Designing a small protein against a Streptomyces DUF98 domain

The edge of a β-strand offers backbone groups that need precisely placed hydrogen-bond partners, while a proline-rich loop presents an irregular patchwork of rings and polar groups. The site considered here, on a DUF98 domain-containing protein from Streptomyces, combines the two. A 63-residue minibinder must fit both, and it begins with a strand along the target's edge and its second helix against the target's loops.

Target: MTPAPAALPRPRRSPHSPLLPPETRLLLASDGSTTLLLESLLGLTMTVHVLSQEAVDADALPSGVREVLGLPDGGRAVRRLSELRAPDGRVVSRNLVAHPAADGPHLPDADDRTPLGLRLRALHFPQQHRSLLAHGLTHWDDAVNAPLCAFKEYVIRCADESRIYVRERFNPGLVPVSDTPGTGRPVPGKAN

Starting binder: MRLQGPLEVRFFIDQPPAEQIRSTRGWKREVREREDLSEEQKRLLIRELDREIEWLREALARQ

All structures and binding outcomes here are computational estimates, and none has been measured. Every edit is in the binder, and each variant is made from, and compared with, the best design so far.

The first variant is Leu7Pro/Ser38Thr/Leu56Ala. Leu7 and Ser38 make backbone hydrogen bonds to target Thr138 and Asn145, respectively, while Leu56 only grazes target Arg13. The variant ranks lower, with no reliable bound arrangement. Proline lacks an amide hydrogen and may disturb backbone pairing, but any of the edits could be responsible.

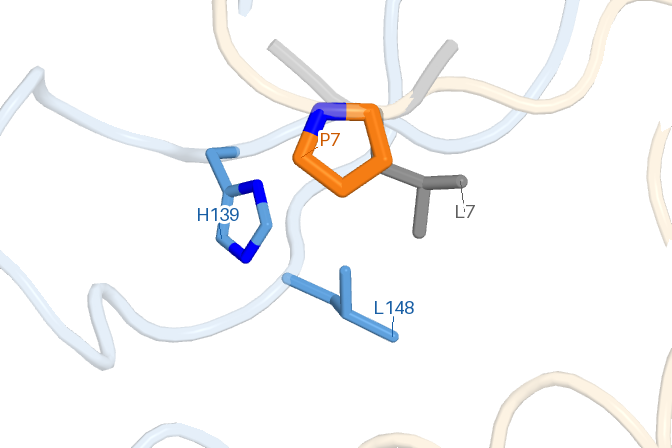
Leu7Pro near target His139 and Leu148, with the old side chain gray, the new one orange and target residues blue. Here and below, any dashes link polar atoms that lie close in one sampled model; the discussion ignores those that don't recur across predictions.

Glu40Ala shortens a second-helix residue that has no persistent target contact. Predicted binding is essentially unchanged, and the edit is not kept. Alanine makes no steady contact either, suggesting that this side chain contributes little.

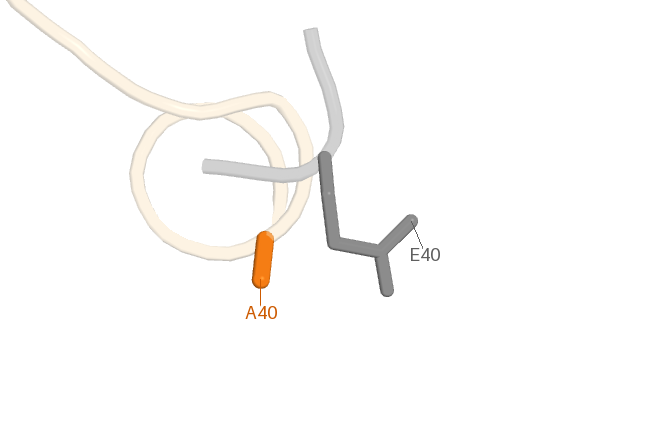
Glu40Ala, with no target residue close enough to draw.

Leu37Phe enlarges a loop residue that brushes target His139 and Asn145. The modelled interaction gets weaker, and its geometry becomes uncertain. The ring may fit this loop poorly, though such light contacts do not explain the result.

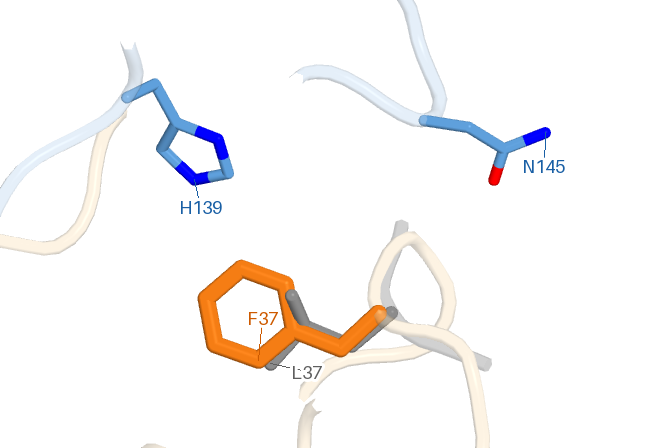
Leu37Phe beside target His139 and Asn145.

Next comes Arg2Tyr/Glu8Asp/Arg10Leu. Arg2 lies loosely near target His139, whereas Glu8 and Arg10 both rest on target Phe151 and form salt bridges with target Arg167 and Glu153, respectively. This variant ranks lower and cannot be placed with confidence. Shortening one charged side chain and removing the other charge plausibly disrupts both bridges.

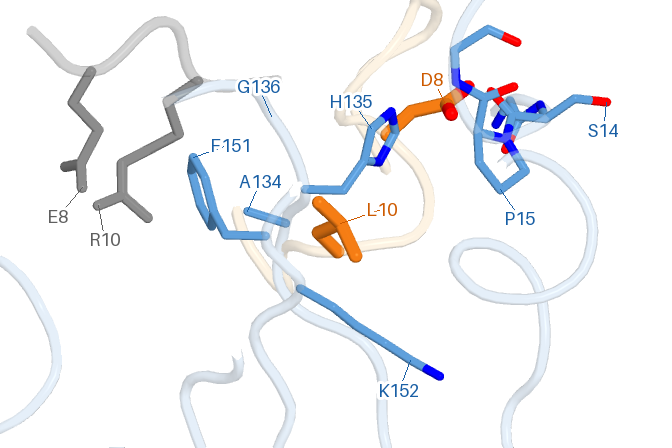
Glu8Asp and Arg10Leu overlaid on the earlier pose, near target Ala134, His135 and Phe151.

Leu44Phe alters a second-helix residue that lies against target Thr180. The variant is predicted to bind more tightly and becomes the best design so far. Phe44 reaches target Leu137, Leu148, Val177 and Ser178, so the larger ring probably covers a mostly hydrophobic patch that leucine leaves underfilled.

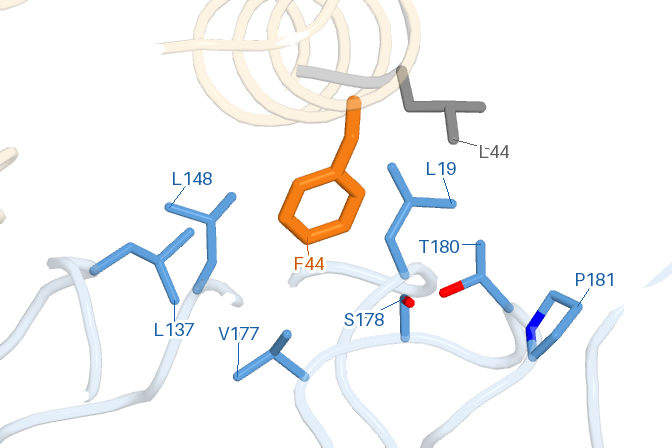
Leu44Phe among target Leu137, Leu148, Val177, Ser178 and Thr180.

Glu52Tyr lies farther along that helix. Glu52 began with polar bonds to target Arg13, His16 and Ser17, but has no steady contact in the Phe44 design. The modelled interaction gets stronger, and the edit is carried forward. Tyr52 settles against target His16 and Pro18, whose rings likely suit an aromatic neighbor. Binder Asp36 also gains a backbone hydrogen bond to target His139.

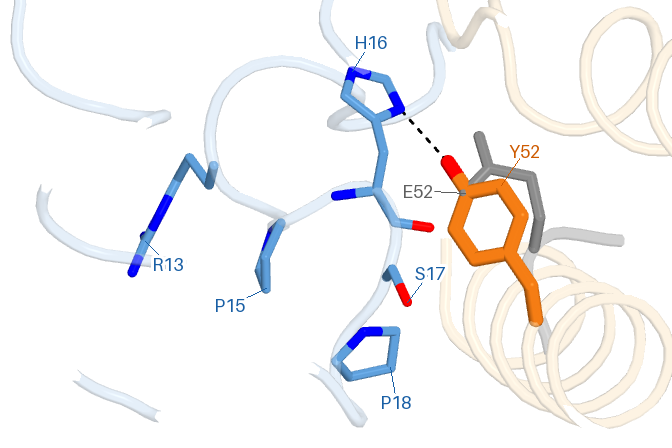
Glu52Tyr near target His16, Ser17 and Pro18.

Asp36Asn neutralizes that loop residue, which has both this backbone bond and a second hydrogen bond to target His139. The edit is predicted to weaken binding. Asn36 merely skims target His139 and Asn145, suggesting that the carboxylate helps hold the loop in place in this design.

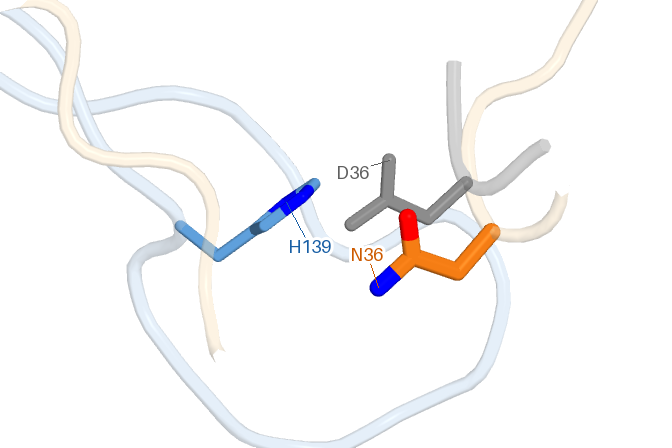
Asp36Asn beside target His139.

Phe44Leu restores the original residue where the ring now touches target Leu148 and Ser178. The modelled interaction gets much weaker. Leu44 finds no steady partner, supporting the inference that this patch needs the ring's reach.

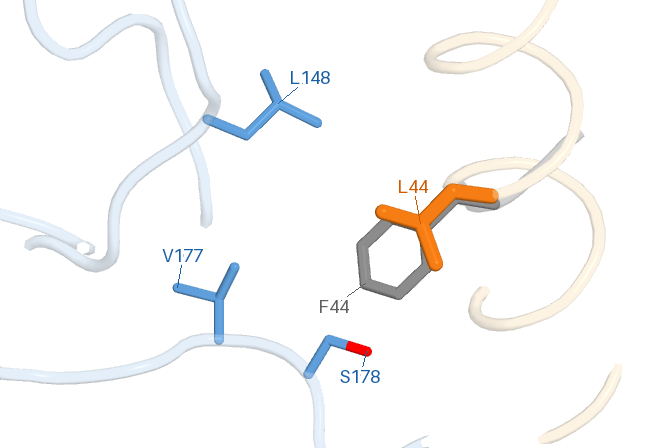
Phe44Leu near target Leu148, Val177 and Ser178.

In Glu8Met/Phe11Asn, the first edit replaces the salt-bridge partner of target Arg167. The second replaces a strand residue that pairs with the backbone of target His135 and rests on His135 and Gly136. The variant ranks far lower, and no dependable complex emerges. Losing the charge, the ring or both could loosen the strand.

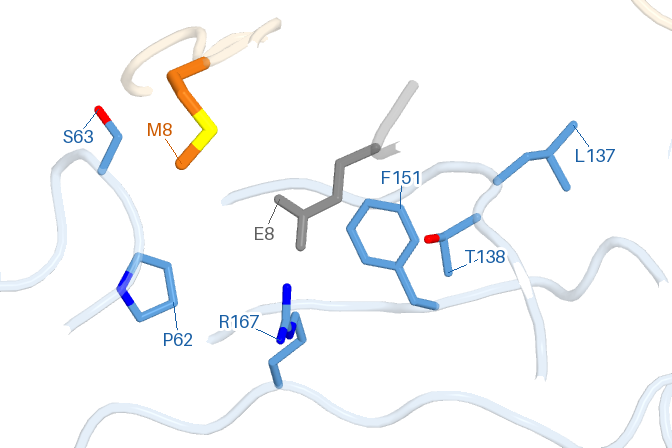
Glu8Met overlaid on the earlier pose, near target Phe151 and Arg167.

Leu7Val/Tyr52Glu changes Leu7, which bonds to target Thr138 and lies against His139, and Tyr52, which contacts target His16 and Pro18. The pair is predicted to bind more weakly. Val7 preserves both of leucine's contacts, whereas Glu52 hardly reaches His16, making the lost ring the likelier cause.

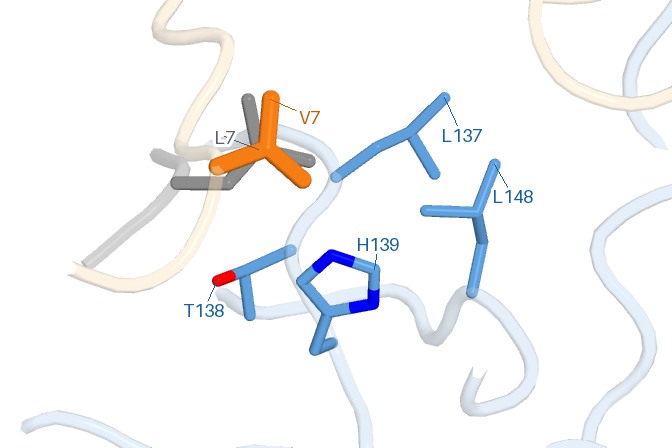
Leu7Val beside target Thr138 and His139.

Gln20Leu/Leu37Tyr combines a first-helix position lacking steady target contact with the loop leucine that grazes target His139, Asn145 and Leu148. Predicted binding is much weaker, with no trustworthy placement. This echoes the earlier ring at position 37, although Leu20 may contribute.

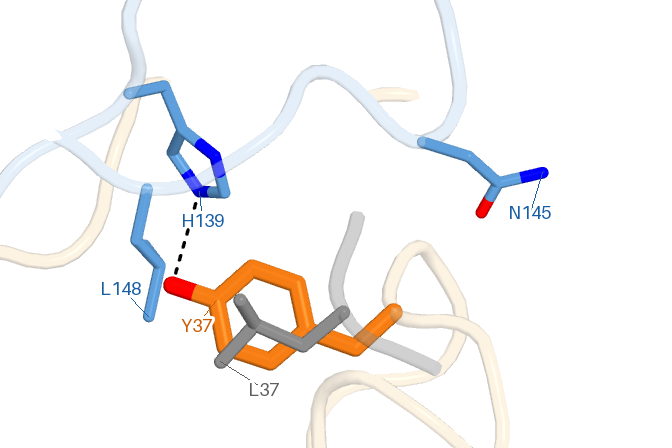
Leu37Tyr near target His139, Asn145 and Leu148.

Ile13Tyr/Asp36Asn/Arg51Tyr touches three regions. Ile13 pairs with the backbone of target Leu133 and lies on target residues 132 to 134, Asp36 bonds to target His139, and Arg51 leans on target Leu19. The variant ranks far higher, and all three edits are carried forward. Tyr13 keeps isoleucine's contacts and adds packing and hydrogen bonds with target His16 and His135. Tyr51 spreads over target Arg13 and residues 15 to 18, bonding to the backbone of Ser14. Asn36 again loses its bonds and was unfavorable alone, so the tyrosines probably supply the gain, in unknown shares.

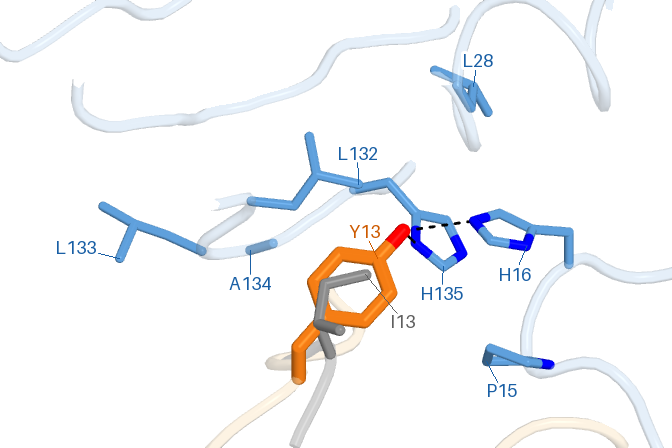
Ile13Tyr among target His16, Leu132, Leu133, Ala134 and His135.

In Glu40Ala/Trp55Glu, Glu40 only brushes target Gly182 and Thr183, while Trp55 rests on target Arg13 and Pro15 and bonds to the Arg13 backbone. The modelled interaction weakens sharply. Glu55 touches target His16 instead, and binder Tyr13 loses its hold on that histidine. Since Glu40Ala was neutral earlier, losing the indole's broad face and hydrogen-bond donor is the probable cause.

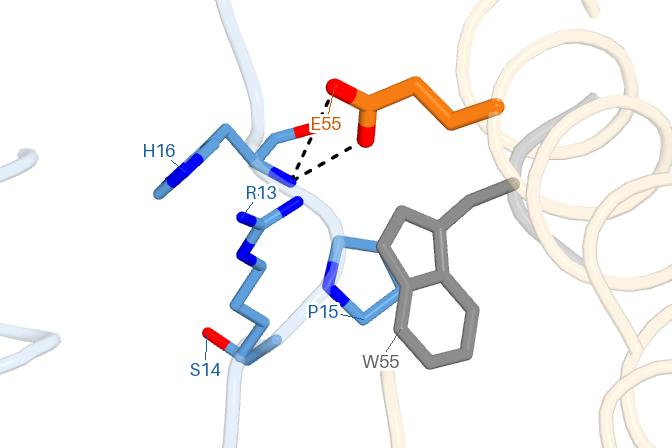
Trp55Glu beside target Arg13, Ser14, Pro15 and His16.

Phe12Asp/Arg62Met replaces a strand residue lying on target Ala134 and a late helix residue close to the like charge of target Arg12. The pair is predicted to strengthen binding and is retained. Asp12 makes little contact, but Met62 lies along target Pro9, Arg10 and Pro11, and binder Glu58 now reaches target Pro11. Trading repulsion for nonpolar contact is a reasonable explanation, though neither edit is tested alone.

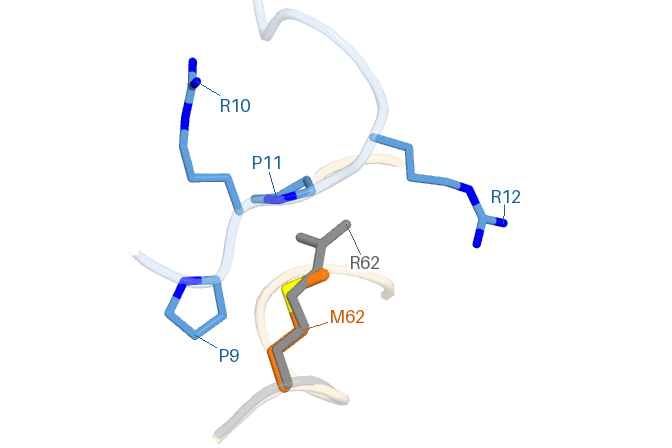
Arg62Met near target Pro9, Arg10, Pro11 and Arg12.

Tyr13Phe/Leu37Tyr removes the hydroxyl from the residue that hydrogen-bonds to target His16 and His135, and enlarges the leucine lightly touching target His139. The variant is predicted to bind far more weakly. Phe13 keeps its packing and backbone pairing but loses both histidine bonds, while Tyr37 gains a bond to His139. Either edit may be costly, as every variant with a ring at 37 has ranked lower.

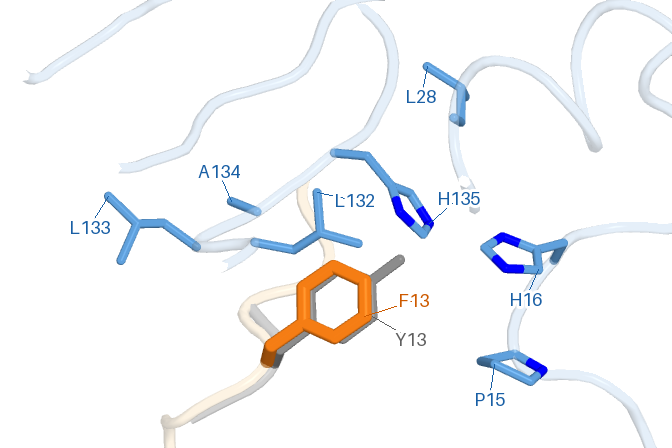
Tyr13Phe near target His16, Leu133 and His135.

Tyr13His/Tyr52Phe changes the same histidine-bonding tyrosine along with Tyr52, which by now only skims target Pro15, His135 and Gly136. The ranking holds about level, and the edits are not adopted. His13 retains the bond to target His135, and Phe52 remains peripheral. The bond to target His16 and the hydroxyl at 52 therefore appear dispensable.

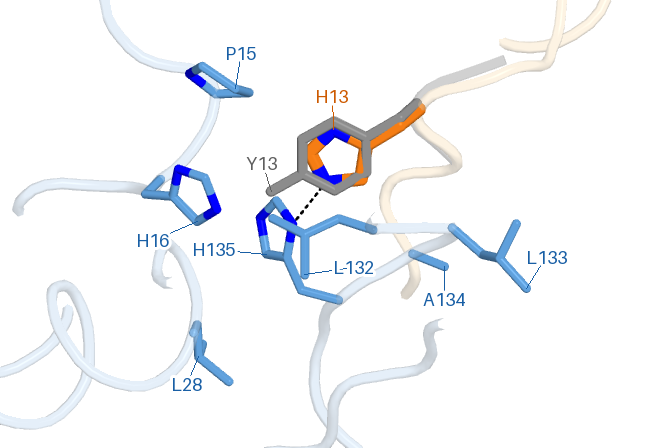
Tyr13His near target His16, Leu133 and His135.

Leu7Phe/Leu45Gln alters Leu7, which lies against target Thr138 and His139, and helix residue Leu45, which contacts target Leu137 and Leu148. The modelled interaction is much weaker. Phe7 keeps its backbone bond but loses packing on Thr138, and Gln45 loses Leu137. A polar amide probably suits this hydrophobic patch poorly, though the ring at 7 may share the blame.

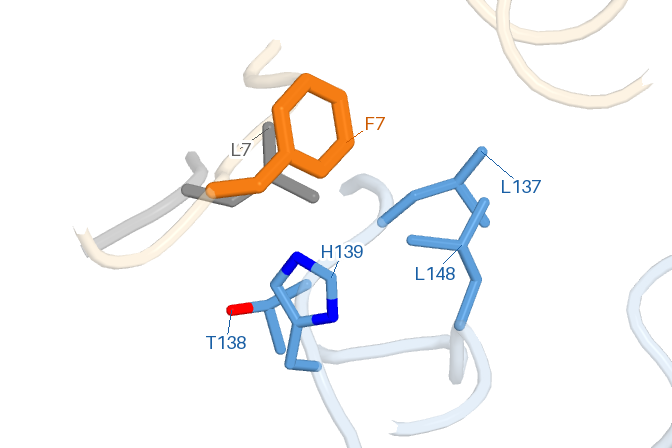
Leu7Phe near target Leu137, Thr138, His139 and Leu148.

The best design overall carries Phe12Asp/Ile13Tyr/Asp36Asn/Leu44Phe/Arg51Tyr/Glu52Tyr/Arg62Met. It ranks far above the start, with a confidently predicted interface.

Final binder: MRLQGPLEVRFDYDQPPAEQIRSTRGWKREVRERENLSEEQKRFLIRELDYYIEWLREALAMQ

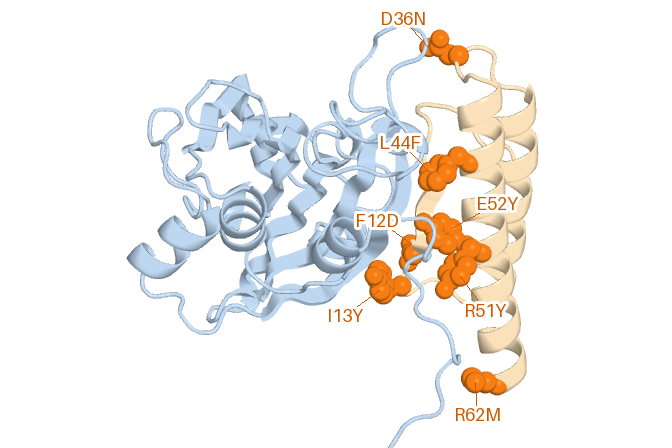
The final complex, with the target pale blue, the binder pale orange and side chains that differ from the start as orange spheres.

The predictions favor a binder whose residues 7, 9, 11 and 13 pair through their backbones with the target's edge strand. Binder Glu8 and Arg10 complement target Arg167 and Glu153, Phe11 covers target His135, and position 13 appears to want a ring that can hydrogen-bond to that histidine, either tyrosine or histidine.

On the binder's second helix, the models favor Phe44 and a nonpolar residue at 45 against target Leu137 and Leu148. Tyr51, Trp55 and an uncharged Met62 cover the target's proline-rich loop, and a ring at 52 helps at least before Tyr13 and Tyr51 arrive. The changes to avoid are shrinking Phe44, putting a ring at 37, removing the strand's salt bridges, and making 11, 45 or 55 small or polar. Apart from Phe44Leu and Leu37Phe, these cautions rest on combined edits and are correspondingly less certain.